Mutating a minibinder against a Brix domain protein

The target was a probable Brix domain-containing ribosomal biogenesis protein from Sulfolobaceae.

Target sequence: MLTRRIEIILTSSRDASARTRSFLNELEIIIPNSLKINRGRRSLDEVFSLAYRLGASSVLLVLTDKGNPSKLELYSISHNIVNLEYKLKIESLSLISDVKLKKAPRLPCIDKFECTELTGFLSSLNLLRFSKCRSFMDLLKQGSSCEIIFKDLKGEKLNPKMRLSICST

Starting binder sequence: MKEYDFDKPDEYEEFIDELGRRYRRWLRRNGLDNPTRRRRFQRTLAELRGFSIEERRRAKEILKKIANFL

All structures and binding effects were predicted from computer models, not measured.

Carrying I62Y, the binder was predicted to be severely impaired in binding relative to the parent, meaning the best design so far, here the starting sequence. In helix 3, I62 had nestled against target I110, D111, F113 and F130. The mutant could not be placed reliably, so its contacts are unknown, but tyrosine was probably too bulky for that space.

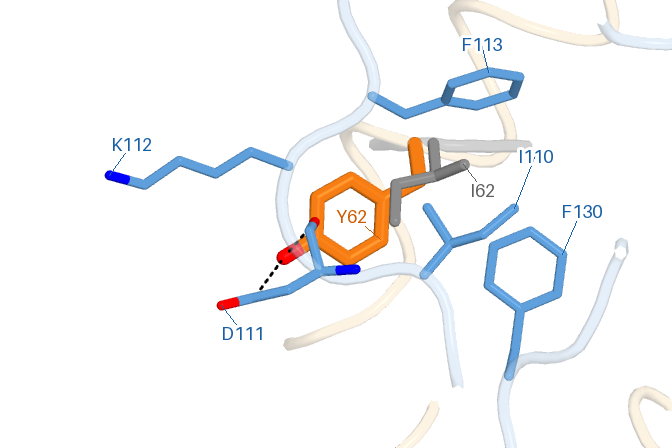
I62Y beside target I110, D111, F113 and F130, with the old side chain gray, the new one orange and target residues blue. These views use one predicted model apiece and draw its polar contacts as dashes; the text counts only contacts that most of the models share.

The K64I mutant was expected to show binding on par with the parent, and was not kept. Neither side chain at this helix 3 position engaged the target consistently, which may explain why removing the charge mattered little.

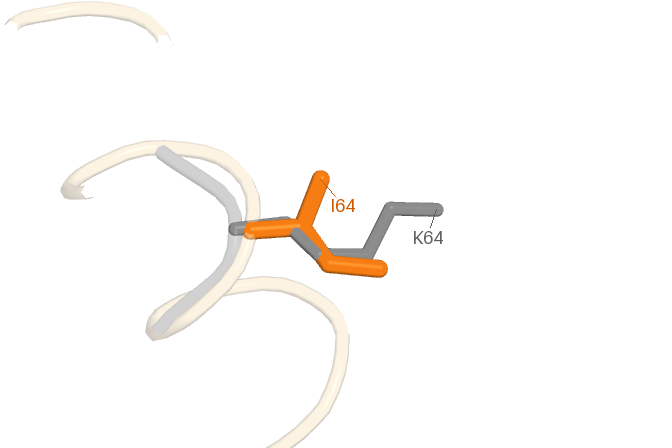
K64I, with no target residue near enough to draw.

The T36I mutant's affinity was estimated to be close to the parent's. In helix 2, threonine had rested against target S57, whereas isoleucine lay against target S76 and S78. This looked like an even trade, and T36 stayed.

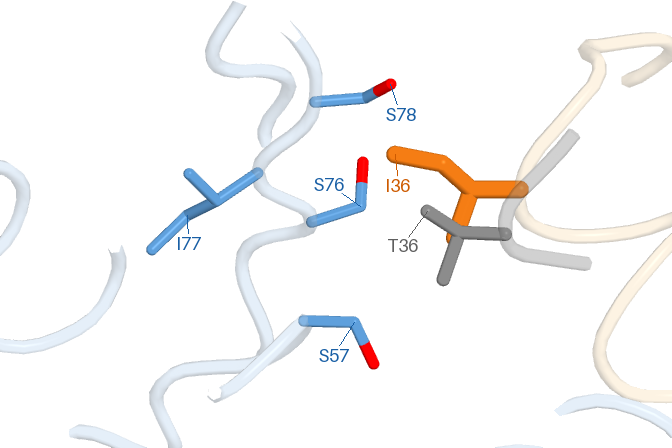
T36I with target S57, S76, I77 and S78.

R43M lowered predicted binding. This helix 2 arginine had formed a salt bridge with target E7 and a hydrogen bond to target N126, while methionine only grazed E7. Methionine is long but lacks arginine's charge and hydrogen bond donors, which this polar patch seemed to need.

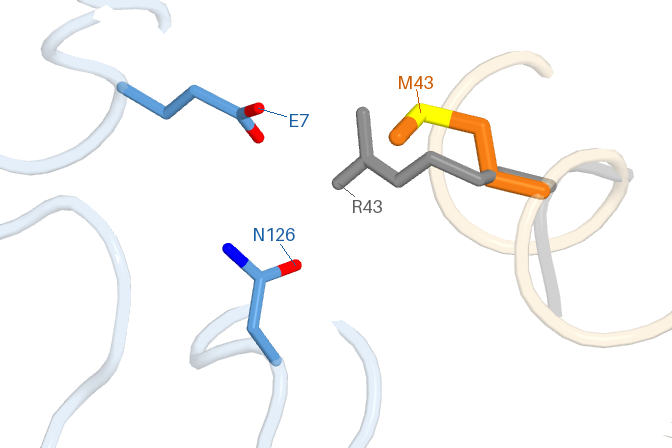
R43M with target E7 and N126.

Benchmarked against the parent, the W26L mutant ranked lower for modelled binding. The helix 1 tryptophan had only brushed target Y86, and leucine found no lasting partner. Elsewhere, binder K65 gained contact with target T116, but binder R40 lost its salt bridge to target E7. The large ring may have helped indirectly, by positioning the binder's helices.

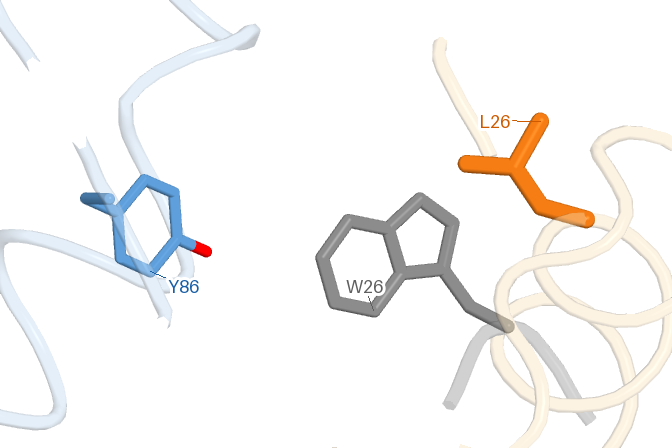
W26L with target Y86.

In terms of predicted binding, I66L made the binder far inferior to the parent. Isoleucine in helix 3 had leaned on target F113, whereas leucine met target T119 instead. The two side chains differ only in where they branch, so the fit against F113 apparently depended on shape as well as hydrophobicity.

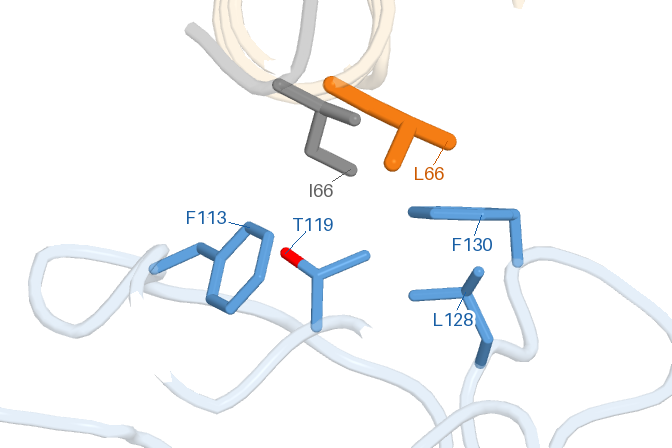
I66L with target F113, T119, L128 and F130.

With K65E, the binder's computed binding was greatly impaired. The helix 3 lysine had donated a hydrogen bond to the backbone of target F113, and glutamate held no consistent contact. A carboxylate cannot donate that bond, and acidic target residues in this stretch, such as E114, may also have repelled it.

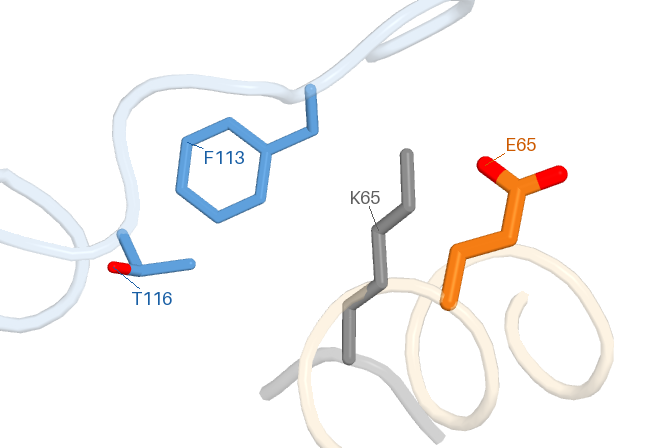
K65E with target F113 and T116.

The K65M mutant was expected to bind more weakly than the parent. Methionine lay against target T116 but gave up the backbone hydrogen bond, and binder I62 lost touch with target I110 and D111. Together, the mutations at position 65 suggested that losing the amine was costly and adding a negative charge costlier still.

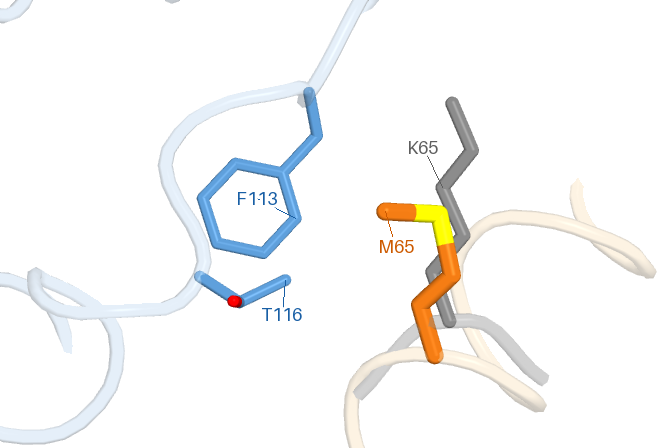
K65M with target F113 and T116.

The E55N mutant's affinity was estimated to be lower than the parent's. In helix 3, glutamate had made only glancing contact with target S131, and asparagine had no regular partner. So small a change in contacts did not explain the loss.

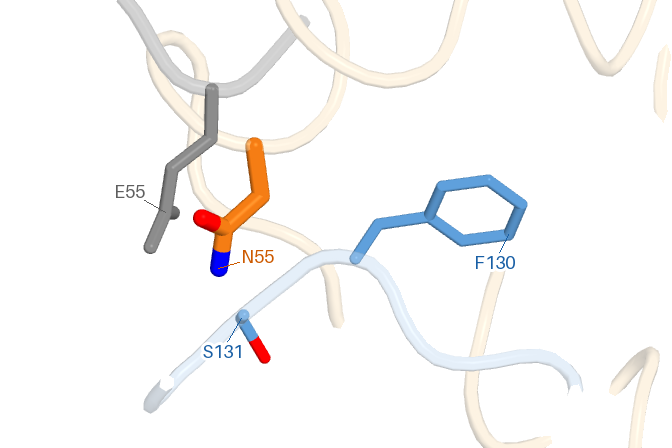
E55N with target F130 and S131.

P9D kept predicted binding steady and was not adopted. Neither residue at this helix 1 position held on to the target. New contacts elsewhere, from binder R40 to target I8 and from binder I66 to target L128, brought no evident benefit.

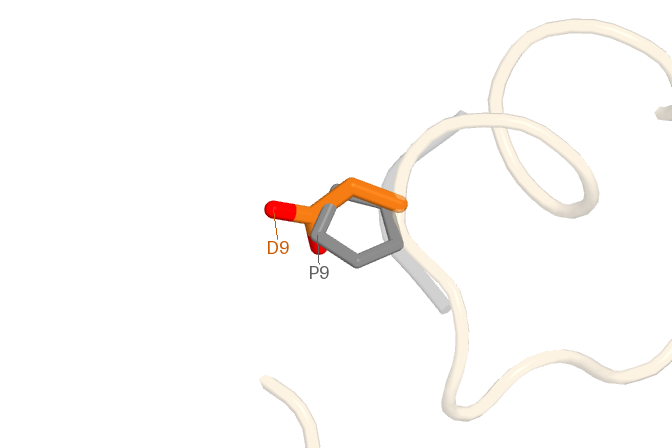
P9D, with no target residue within drawing range.

Compared with the parent, the N34Y/R37H/R40H/F41Q mutant ranked lower for computed binding. In helix 2, R37 had formed a salt bridge with target E85, and R40 had formed one with target E7 amid hydrogen bonds to target S57, S58 and S124. H37 merely skimmed S124, and H40 bonded to target N126 instead. In the preceding loop, Y34 gained a hydrogen bond to target N83, while Q41 gave up the phenylalanine's faint contact with target S123 and L128. The shorter, mostly neutral histidines were plausible causes, but no mutation was isolated.

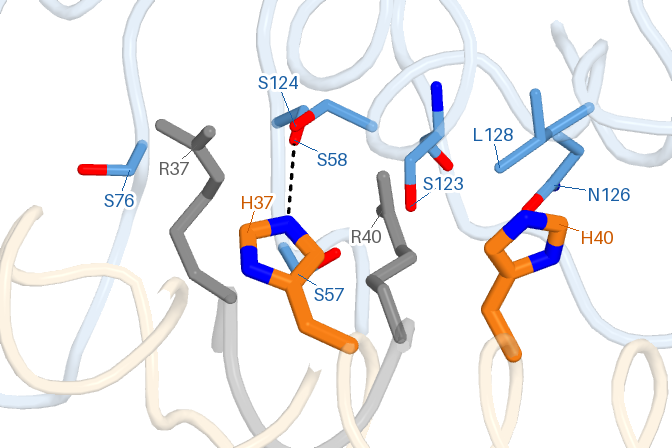
R37H/R40H with target S57, S58, S76, S123, S124 and N126.

For binding the target, F69E was predicted to make the binder inferior to the parent. The helix 3 ring had covered target T116, E117 and T119, of which glutamate retained only T116. The binder also shifted, gaining contacts with target S123 and F130 but losing others, including the salt bridge from its R40 to target E7. An acid was probably a poor substitute for a ring beside the acidic E117.

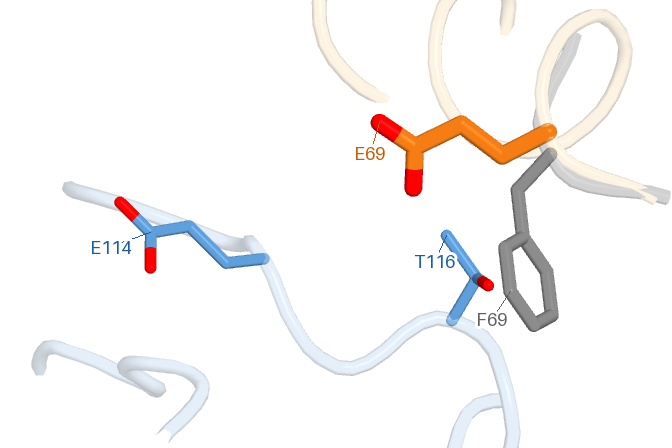
F69E with target E114 and T116, the old binder superimposed on the new pose.

Carrying Y12F/I16V/R40K/F69Y, the binder was greatly improved in predicted binding and became the parent. Positions 12 and 16 in helix 1 had no stable target contact before or after. K40 kept the salt bridge to target E7 and the backbone bond to target S124, but exchanged hydrogen bonds with target S57 and S58 for one with N126. Y69 stayed on target T116 and E117 while leaving T119, and binder L48 lost contact with target F130. These changes did not readily explain so large a gain, and no single mutation could be credited.

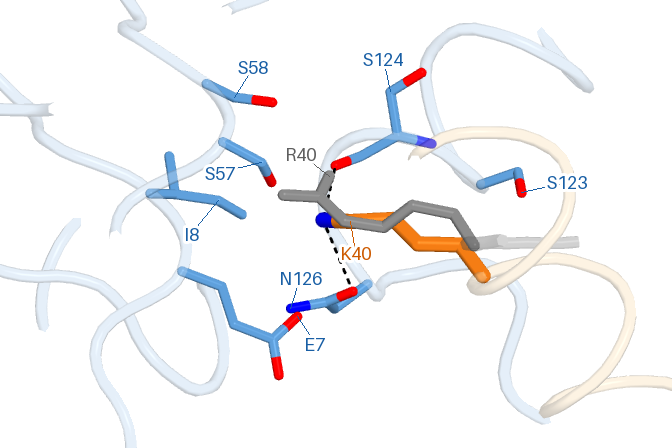
R40K with target E7, S57, S58, S124 and N126.

The A59Y mutant was expected to show stronger binding than this parent, and was carried forward. Alanine in helix 3 had already touched target F130. Tyrosine preserved that contact and reached the backbone of target I110 with a hydrogen bond, suggesting room here for a long side chain with a polar tip. Binder T44 also settled against target L128 and F130 and bonded to the L128 backbone, although binder N34 lost its bond to target E85 and binder R37 let go of target S124.

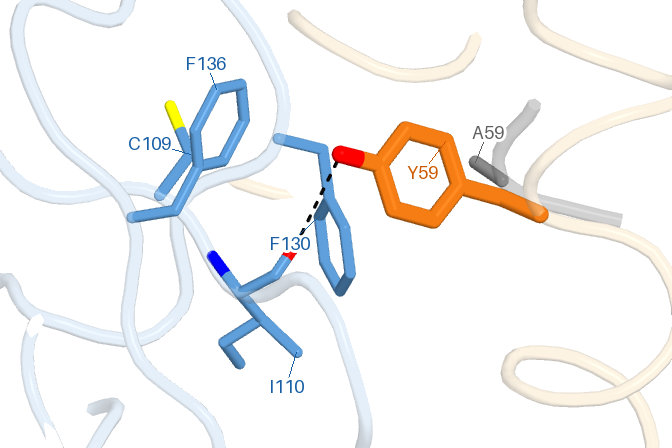
A59Y with target C109, I110, F130 and F136.

The R37N mutant's affinity was estimated to be higher than the parent's, so it took over. Arginine had formed a salt bridge with target E85 and a hydrogen bond to target S76, whereas asparagine hydrogen-bonded to target E85 and S124. Binder N34 regained its bond to E85, binder L32 met target Y86, and binder E47 bonded to target S131. The compact amide may have let helix 2 sit more snugly, outweighing the loss of salt bridges both here and between binder K40 and target E7.

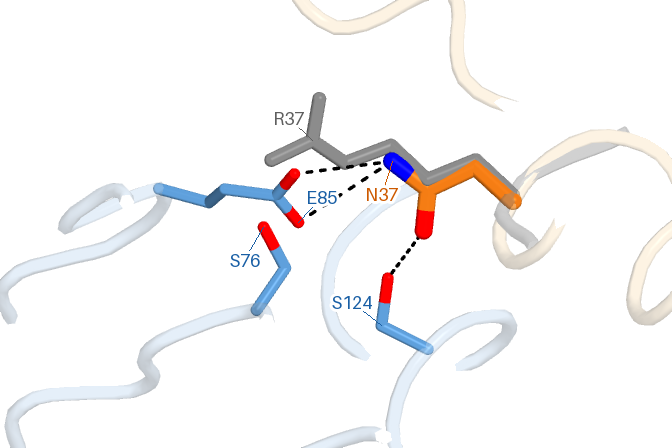
R37N with target S76, E85 and S124.

R43K held modelled binding steady and was not kept. Lysine preserved the salt bridge to target E7 but dropped the hydrogen bond to target N126. Given the loss with methionine in the earlier parent, positive charge seemed to be what counted most here.

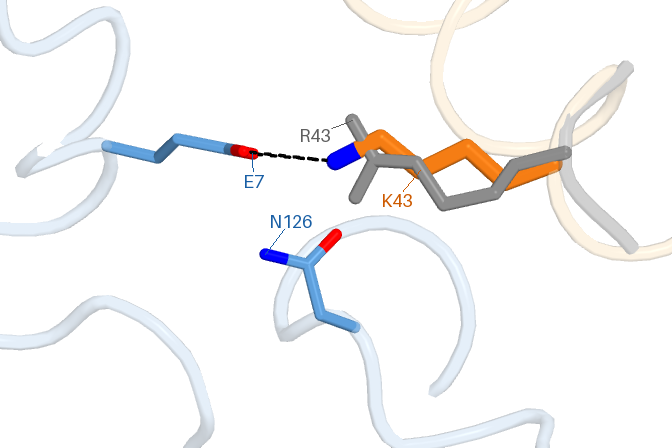
R43K with target E7 and N126.

Set against the parent, the P9D/L32K/P35A/I53V mutant ranked far lower for predicted binding. The binder's loop residue L32 had rested on target E85 and Y86, its P35 had just reached target S78, and its P9 and I53 had no regular partners. No dependable complex emerged for the mutant. Adding charge at position 32 or removing the proline early in helix 2 might have unsettled this region, but the effects could not be separated. P9D alone had been neutral in the starting design.

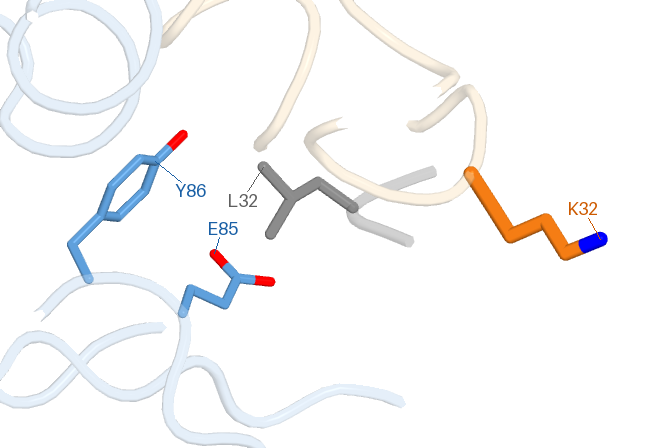
L32K with target E85 and Y86, the mutant superimposed on the parent's pose.

In terms of expected binding, the reversion Y69F left the binder on par with the parent, which retained tyrosine. Both rings lay against target T116 and E117. The hydroxyl therefore seemed dispensable, hinting that the earlier gain from Y12F/I16V/R40K/F69Y owed more to the other mutations.

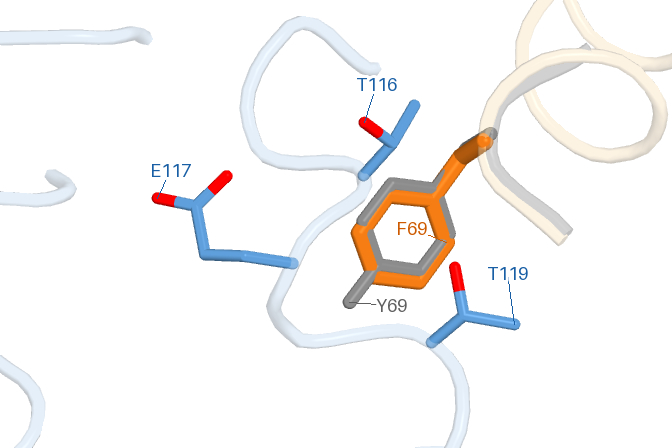
Y69F with target T116, E117 and T119.

Carrying K40L, the binder was essentially unchanged in predicted binding, and lysine stayed. K40 had lain against target S123 and S124 and hydrogen-bonded to the S124 backbone, while leucine simply rested on S124. With the salt bridge to target E7 already absent in this parent, the charge apparently added little.

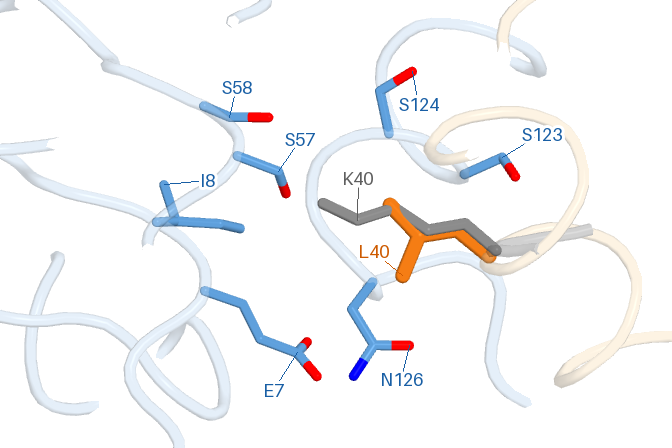
K40L with target E7, S57, S58, S123, S124 and N126.

The best design overall carried Y12F/I16V/R37N/R40K/A59Y/F69Y. Its interface was modelled with confidence, and it was predicted to bind far better than the starting design.

Final binder sequence: MKEYDFDKPDEFEEFVDELGRRYRRWLRRNGLDNPTNRRKFQRTLAELRGFSIEERRRYKEILKKIANYL

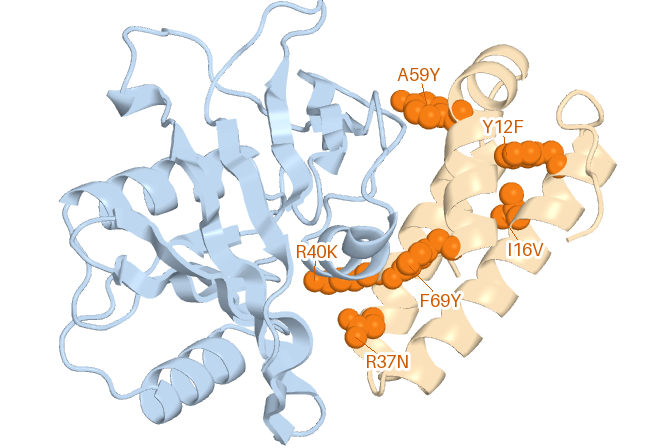
The final complex, with the target pale blue, the binder pale orange and side chains that differ from the start as orange spheres.

Taken together, the predictions favored a binder that covered target F113 and F130 with well-fitted hydrophobic side chains. Binder I62 and I66 met F113, while binder T44, L48, F51, Y59 and L63 gathered around F130. Helix 3 also did best with groups able to bond to the target backbone, tyrosine at 59 for I110 and lysine at 65 for F113, and with either phenylalanine or tyrosine at 69 against target T116 and E117.

Along helix 2, the predictions favored asparagine at 37 between target E85 and S124, and a positive residue at 43 facing target E7. Binder position 36 tolerated isoleucine, and position 40 accepted leucine in the final design. The changes to avoid in the binder were tyrosine at 62, leucine at 66, loss of the positive side chain at 43 or 65, and acids at 65 or 69. Binder W26 and E55 were also worth preserving despite their faint starting contacts, as, less certainly, were L32 and P35.